# Shaping a helical minibinder against a VapC family toxin

## The starting design and how it sits

The starting design is a helical minibinder of 86 residues, set against a type II toxin-antitoxin system VapC family toxin from a Chloroflexota bacterium. Every structure and binding effect described here is a model prediction, and none is an experimental finding.

Target: MNRQPAVFVDSVYQIATYDLLDQWSEAAERLTDVFTSRPLVTTDGVFGEFLAHCSRFRPSRRRGAVQYVQELRSSQRIEVVELTSDLVNEGLAAYAGEFLYSRLSLHDCVSILVMRKRGITDALTADREFSLAGINVLMQAPTARS

Starting design: GSEEQNREAARQLRSIRDSLKALEADPGAPFESRMSRFNEIMGRLRKVAKEIRHAKPPISKEVRAFFYQVLLYAHRLHAEIIRAHQ

Co-folded model of the target and the binder:
């Protein structure tokens, strides 16, 4: 079997998929084929960012968000990369080095390093600054309403 | 949203919730059938979501809260359908 190129799943995509009222919800829907057909990679840092977004929710929605994360973490199609101390240290170095003049967060830097280690160039995200690292940002801005 | 838009969204959400309840009550049906039914219901929920996102003036806080209750229910049922198959 020839290797299928993997895609990195960012928190922006997870939010847009989980919360159908999010401004990026339609962009996420248009990428369902990518999400369902290609190998997926993410990190627990991305889940942390997703849940941080959900911290503004009422308790019942917070429990649902955790259940959603646990489903993704158990999926055979999704590789969840461990945030080892070495990886975080590499992220800190990138944050203060290569990405010094960006707005990329530590988690973004770690995500980019994971993508590089895995040869991944496509990301399910709307964060355009990933393109500074040569990453294809797959989520497109919403089209004008009719 | 106008008063009519809010009432219509609420009606659609009640119908979707009832469809989710009916699906949940039929756990012995084949997985593929349950997933197909679930996906149809989610398509209806996405349509309501689009109406809510685009409504001017905004849909009421009460209807948006109800939307999230139905959405949460859908997510829980999806997880259960997947877990029951594995």

Helices 2 and 3 of the binder close around a target loop bearing L20 and L21. The binder's L45, R46, A49 and L71 touch the first leucine, I52, R53 and Y68 touch the second, and F67 reaches both. Salt bridges join R46 to target E29, and K50 and R53 to target E26. Further along helix 3, L72, H75 and A79 meet target S60, Y18 and Q67, respectively.

Each variant is compared with the working design, the best one so far. Residues belong to the binder unless marked as the target's.

## The leucine loop and the face of helix 3

The first variant, R53->W + Y68->M + L71->V + A79->I, is predicted to bind far worse. W53 still touches target L21, but gives up arginine's salt bridge to target E26 and hydrogen bond to the target L20 backbone. M68 loses target D19 and L21, and the shorter V71 only grazes target L20. The binder settles differently, with I79 against target Y68 and E71. The starting design stays.

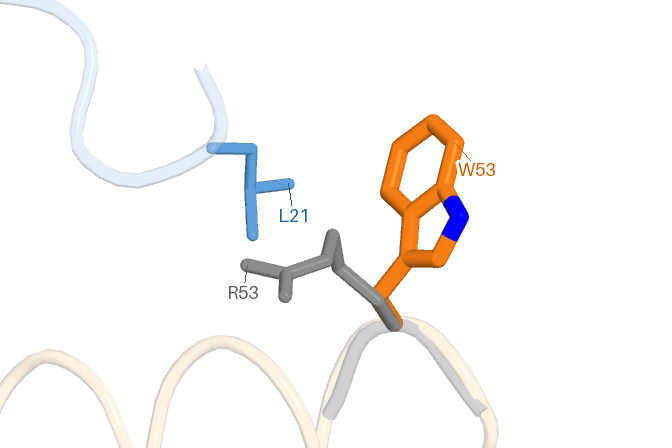
R53->W beside target L21, with the old binder laid onto the new pose, the old side chain in gray, the new in orange and target residues in blue. These views use one predicted model apiece and draw its polar contacts as dashes; only those that persist from model to model count as bonds in the text.

With L72->M + Y73->R, predicted binding improves. L72 rests on target S60, whereas the longer, more flexible methionine reaches target Y18 and R61. Position 73 has no lasting target contact as either residue. The new packing may help, though the two changes cannot be separated. Both enter the working design.

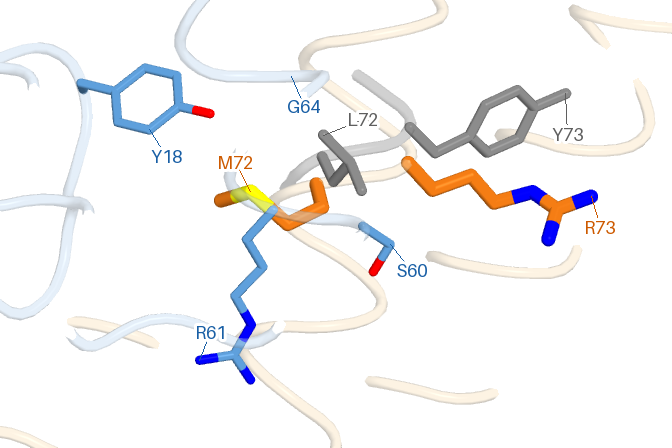
L72->M + Y73->R, shown with target Y18, S60, R61 and G64.

E40->D + Y68->H is predicted to bind much worse, and the model finds no reliable placement for it. E40 lies away from the interface, while Y68 hydrogen-bonds to target D19 and lies against target L21 and R61. Histidine's smaller, more polar ring probably fills that space poorly. Neither change is kept.

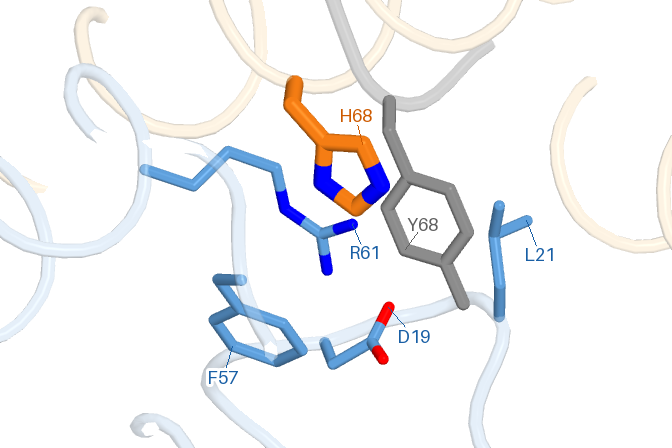
Y68->H among target D19, L21, F57 and R61.

Q5->E + R44->D + Q69->E + M72->A leaves predicted binding about the same. The three new acids occupy positions with no steady hold on the target. Alanine gives up methionine's packing on target Y18 and scarcely reaches target R61. Unless the acids compensate, that packing is worth less than it first seemed. The working design keeps M72.

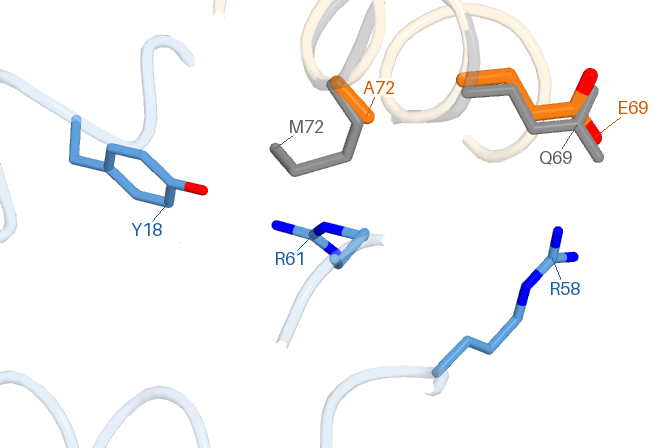
M72->A and Q69->E, with target Y18, R58 and R61.

For F67->W + L71->F, the prediction is far worse binding, with no dependable docked structure. F67 covers both target leucines, and L71 adjoins target L20. Enlarging both side chains may crowd the space the loop occupies, so added hydrophobic bulk need not mean better packing. The pair is discarded.

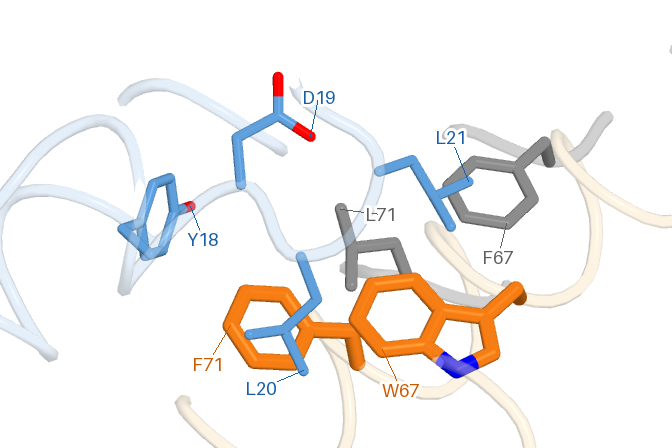
L71->F + F67->W around target Y18, D19, L20 and L21.

F67->Y + Y68->V is also predicted to bind far worse, and its placement is uncertain. Tyrosine brings a polar hydroxyl to a position facing the target's leucines, while valine removes the ring spanning target L21 and R61 and the hydrogen bond to target D19. Either could be costly. The working design stands.

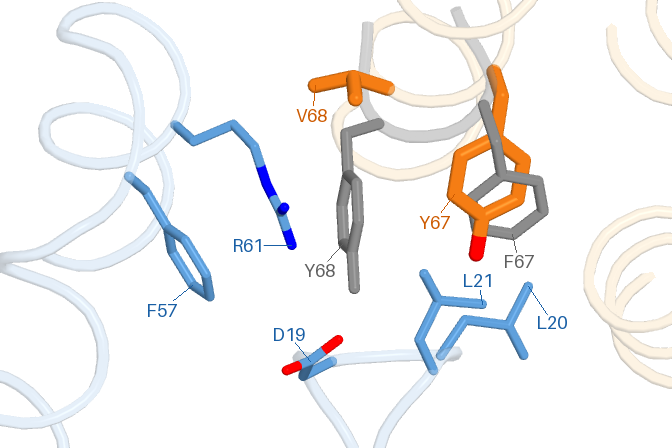
Y68->V + F67->Y near target D19, L20, L21 and R61.

## Position 71 and the surrounding polar contacts

The variant P30->S + S33->D + L71->E + M72->L is predicted to bind better. Like leucine, E71 packs against target L20, but it adds a hydrogen bond to that residue's backbone and a salt bridge to target R61. These plausibly outweigh having the acidic target D19 close by. L72 returns to target S60, and positions 30 and 33 remain off the interface.

Elsewhere, K50 gains packing against target E26, Y68 lets go of target D19, and R46 rests on target E29 without its salt bridge. All four changes carry forward, with none individually proven responsible.

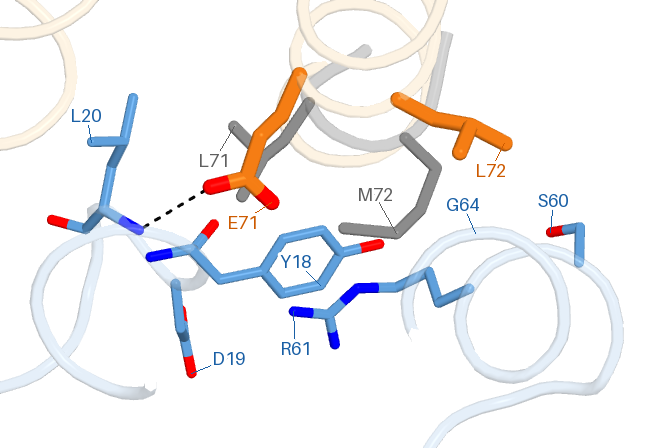
L71->E + M72->L, with target D19, L20, S60 and R61.

Predicted binding falls sharply with Y68->D + H78->Y, and no convincing complex emerges. Aspartate replaces the broad ring lying on target L21 and R61 with a short, charged group near target D19, probably a poor trade. H78 had also supplied a hydrogen bond to target E71, a different residue from the binder's E71. Both changes are dropped.

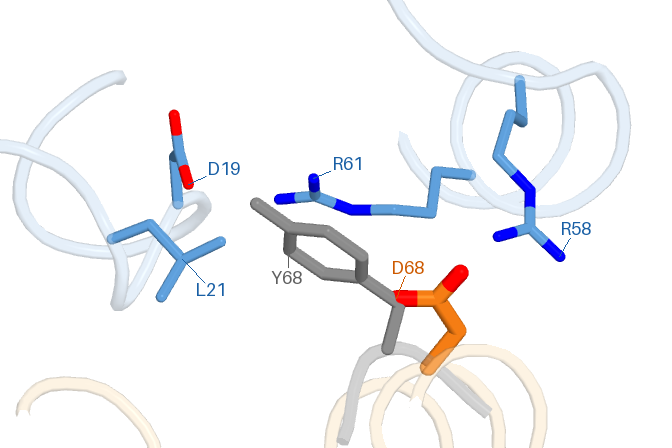
Y68->D beside target D19, L21, R58 and R61.

H54->D + L72->Q + R76->Y + Q86->H is predicted to bind worse. D54 loses histidine's contact with target R145, despite its complementary charge, and H86 loses a faint touch on target Q76. Q72 still meets target S60, Y76 gains packing on target G64 and Q67, and R46 recovers its salt bridge. With gains and losses mixed, the contacts offer no clear cause. The working design is unchanged.

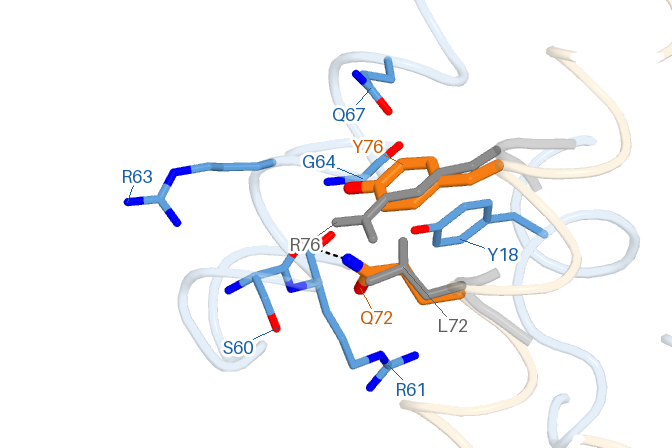
L72->Q + R76->Y facing target S60, R61, G64 and Q67.

M42->A + R46->L + E71->T + L72->V gives far worse predicted binding and cannot be placed with confidence. R46 had spanned target L20 and E29, M42 had brushed target L20, and L72 had met target S60. Threonine is uncharged and probably too short to reproduce E71's polar contacts. Several supports around the loop may fail together, and the variant is set aside.

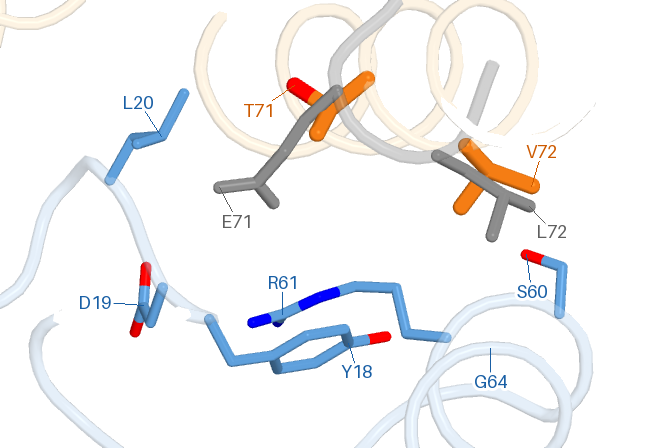
E71->T + L72->V, shown with target D19, L20, S60 and R61.

The combination A49->F + H54->N + Y68->F + A79->G is predicted to bind much worse, again without a trustworthy structure. A49 sits directly against target L20, where a phenyl ring may not fit. Glycine can destabilize helix 3, and N54 replaces the residue touching target R145. F68 keeps the ring and loses only the hydroxyl, but its own effect is hidden among the others. Nothing carries forward.

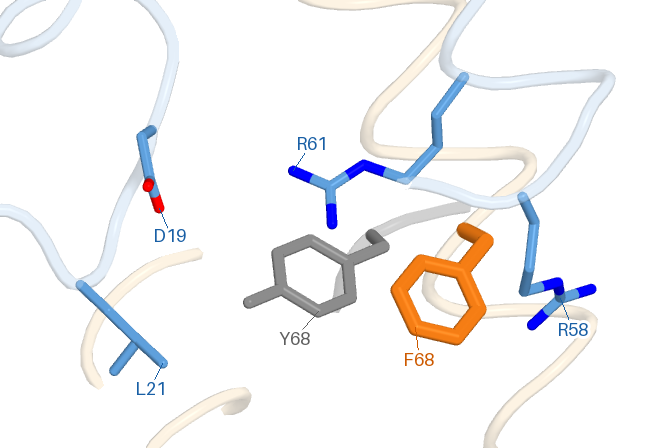
Y68->F with target D19, L21, R58 and R61.

R53->N + E71->R makes predicted binding far worse and leaves the docking unresolved. Both original residues hydrogen-bond to the target L20 backbone. Asparagine lacks the reach and charge that tie R53 to target E26, and R71 would put a positive charge where glutamate pairs with target R61. The working design retains both originals.

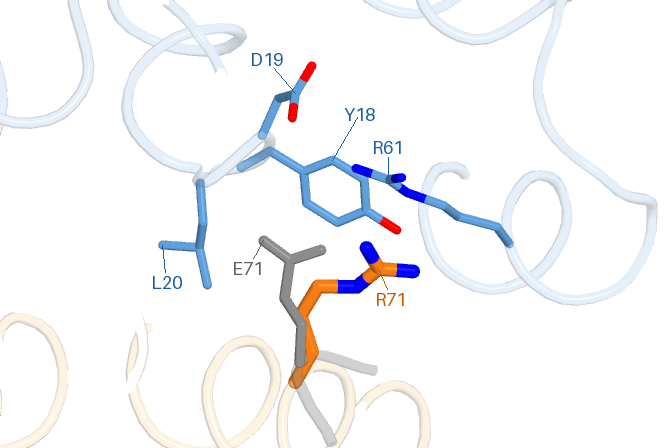
E71->R near target Y18, D19, L20 and R61.

## Position 72 and both sides of the loop

L72->V + I82->V is predicted to bind better. V72 touches target R61 as well as S60, while V82 loses isoleucine's marginal contact with target E71. The binder's E71 gives up its salt bridge to target R61 and its packing on target L20, but keeps the backbone hydrogen bond. The bridge therefore seems dispensable, and the contacts do not readily explain the gain. Both valines join the working design.

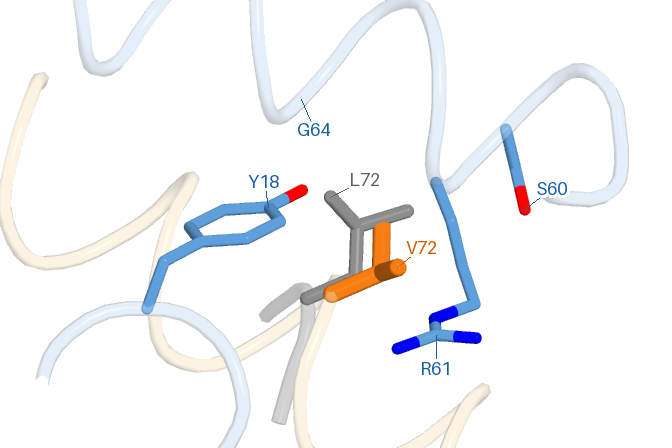
L72->V beside target Y18, S60, R61 and G64.

With H54->R + Y68->S + E71->R + R76->K, the binder is predicted to bind far worse, and no arrangement is reliable. Serine is too small to cover target L21 and R61 as tyrosine does. R54 and R71 could be repelled by target R145 and R61, respectively. R76 had little contact to lose. All four changes are left behind.

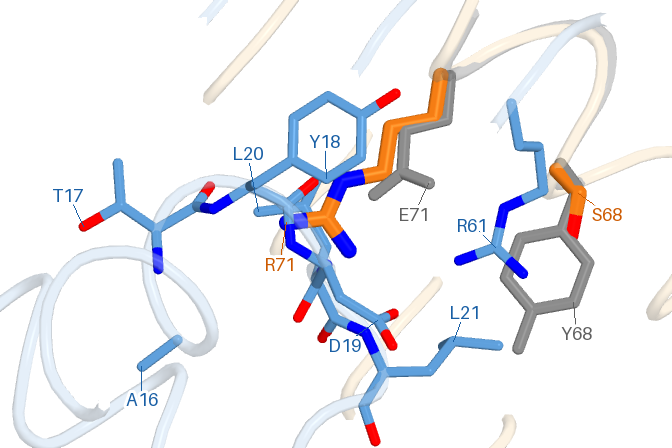
E71->R + Y68->S, with the variant laid onto the earlier design's pose, near target D19, L20, L21 and R61.

Worse binding is predicted for R53->Q + V72->P. Glutamine stays on target L21 and hydrogen-bonds to the target D22 backbone, but loses arginine's links to target E26 and the L20 backbone. K50 switches its salt bridge from target E26 to E29, while H54 and Y68 gain hydrogen bonds. P72 keeps valine's contacts, although proline may distort the helix. That strain or the lost salt bridges to target E26 could explain the decline. The pair is not adopted.

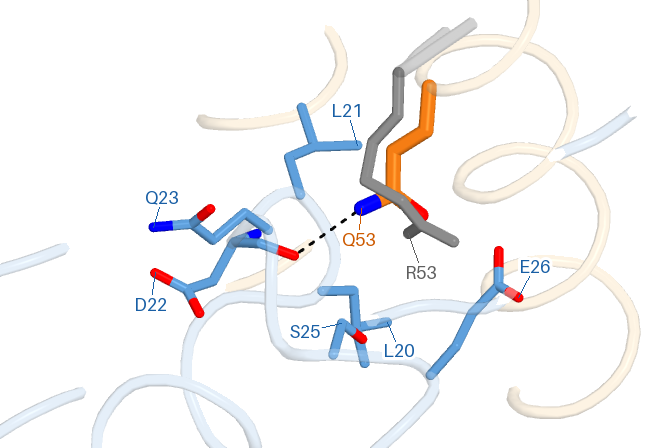
R53->Q with target L20, L21, D22 and E26.

A22->V + D33->N + V72->L + R76->G makes little difference to predicted binding. Positions 22 and 33 stay clear of the target, and position 76 skims target Q67 either way. L72 touches target S60 but not R61, and R46 regains its salt bridge to target E29. This weakens any claim that valine is specially suited to position 72. The working design remains as it is.

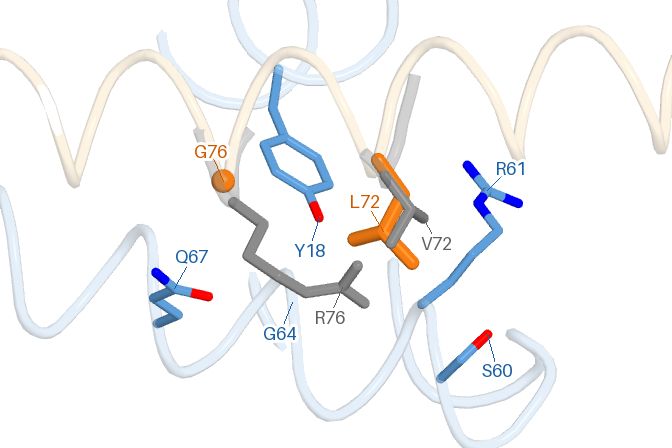
V72->L + R76->G, shown with target S60, R61, G64 and Q67.

## The aromatic pair at positions 67 and 68

F67->Y + Y68->V, now made on the current working design, is predicted to bind far worse. This time there is a structure to inspect. Y67 keeps target L21 but loses L20, and V68 keeps target R61 but loses L21. E71 regains its salt bridge to target R61, which apparently cannot make up for thinner coverage of the leucines. The pair is rejected.

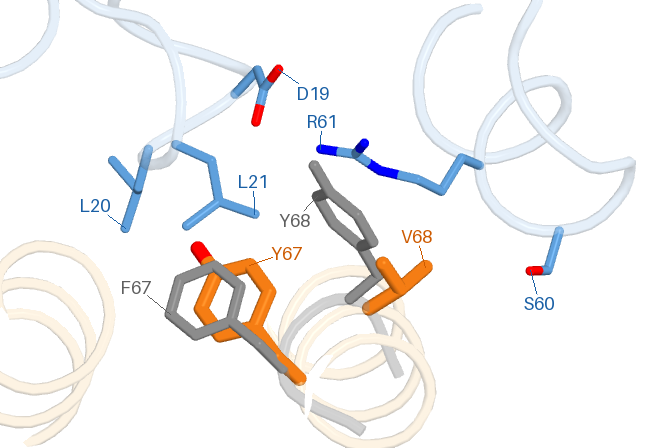
Y68->V + F67->Y around target D19, L20, L21 and R61.

F67->Y + Y68->L likewise yields much worse predicted binding. Although larger than valine, L68 also reaches only target R61. Y67 again misses target L20, and the E71 salt bridge again returns. Because both variants contain Y67, the cost could lie with its hydroxyl, the missing ring at 68, or both. F67 and Y68 stay.

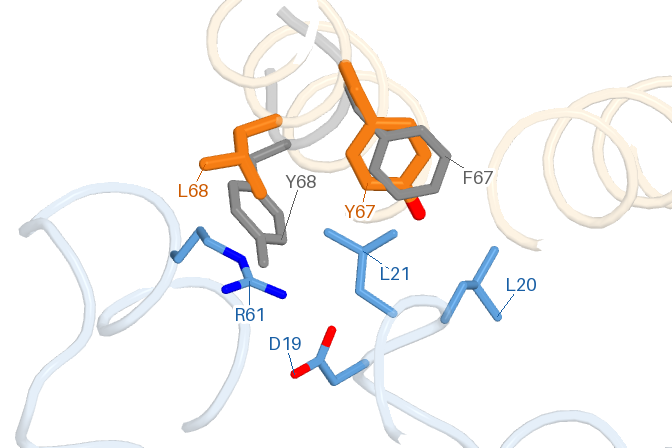
Y68->L + F67->Y beside target D19, L20, L21 and R61.

## What the target wants from a binder

The best design overall carries P30->S + S33->D + L71->E + L72->V + Y73->R + I82->V. It is predicted to bind far better than the start, and its interface is modelled with confidence.

Final design: GSEEQNREAARQLRSIRDSLKALEADPGASFEDRMSRFNEIMGRLRKVAKEIRHAKPPISKEVRAFFYQVEVRAHRLHAEIVRAHQ

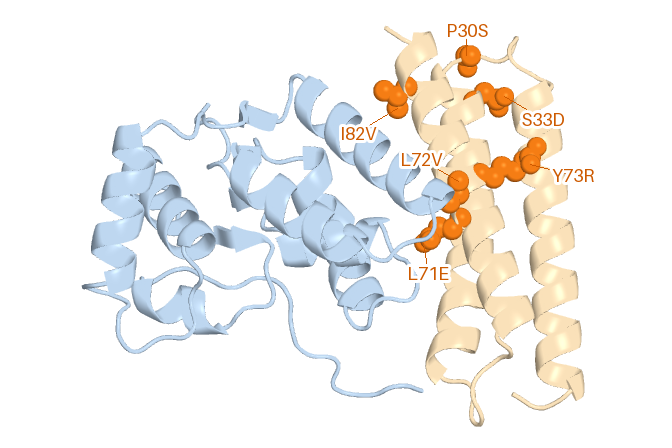
The whole final complex, with the target in pale blue, the binder in pale orange and side chains that differ from the start as orange spheres.

The predictions favor a close hydrophobic fit around target L20 and L21, supplied by L45, a small A49, I52 and the rings of F67 and Y68. Every variant that alters either ring is predicted to bind far worse, though always alongside other changes.

Around that core, they favor long, positive side chains at 46, 50 and 53, facing target E29 and E26. R53 and E71 both hydrogen-bond to the target L20 backbone, a contact that glutamate keeps even when its salt bridge goes. H75 holds target Y18, and H54 rests on target R145. Position 72 appears tolerant, with valine, leucine, methionine and alanine all found in variants that match or improve predicted binding.

The predictions argue against extra bulk beside the leucine loop, small or polar replacements for Y68, removing the charge at 53, arginine at 71 and proline within helix 3. They also caution against judging a design by one added salt bridge, since the variants that gain one while uncovering the leucines are predicted to bind far worse.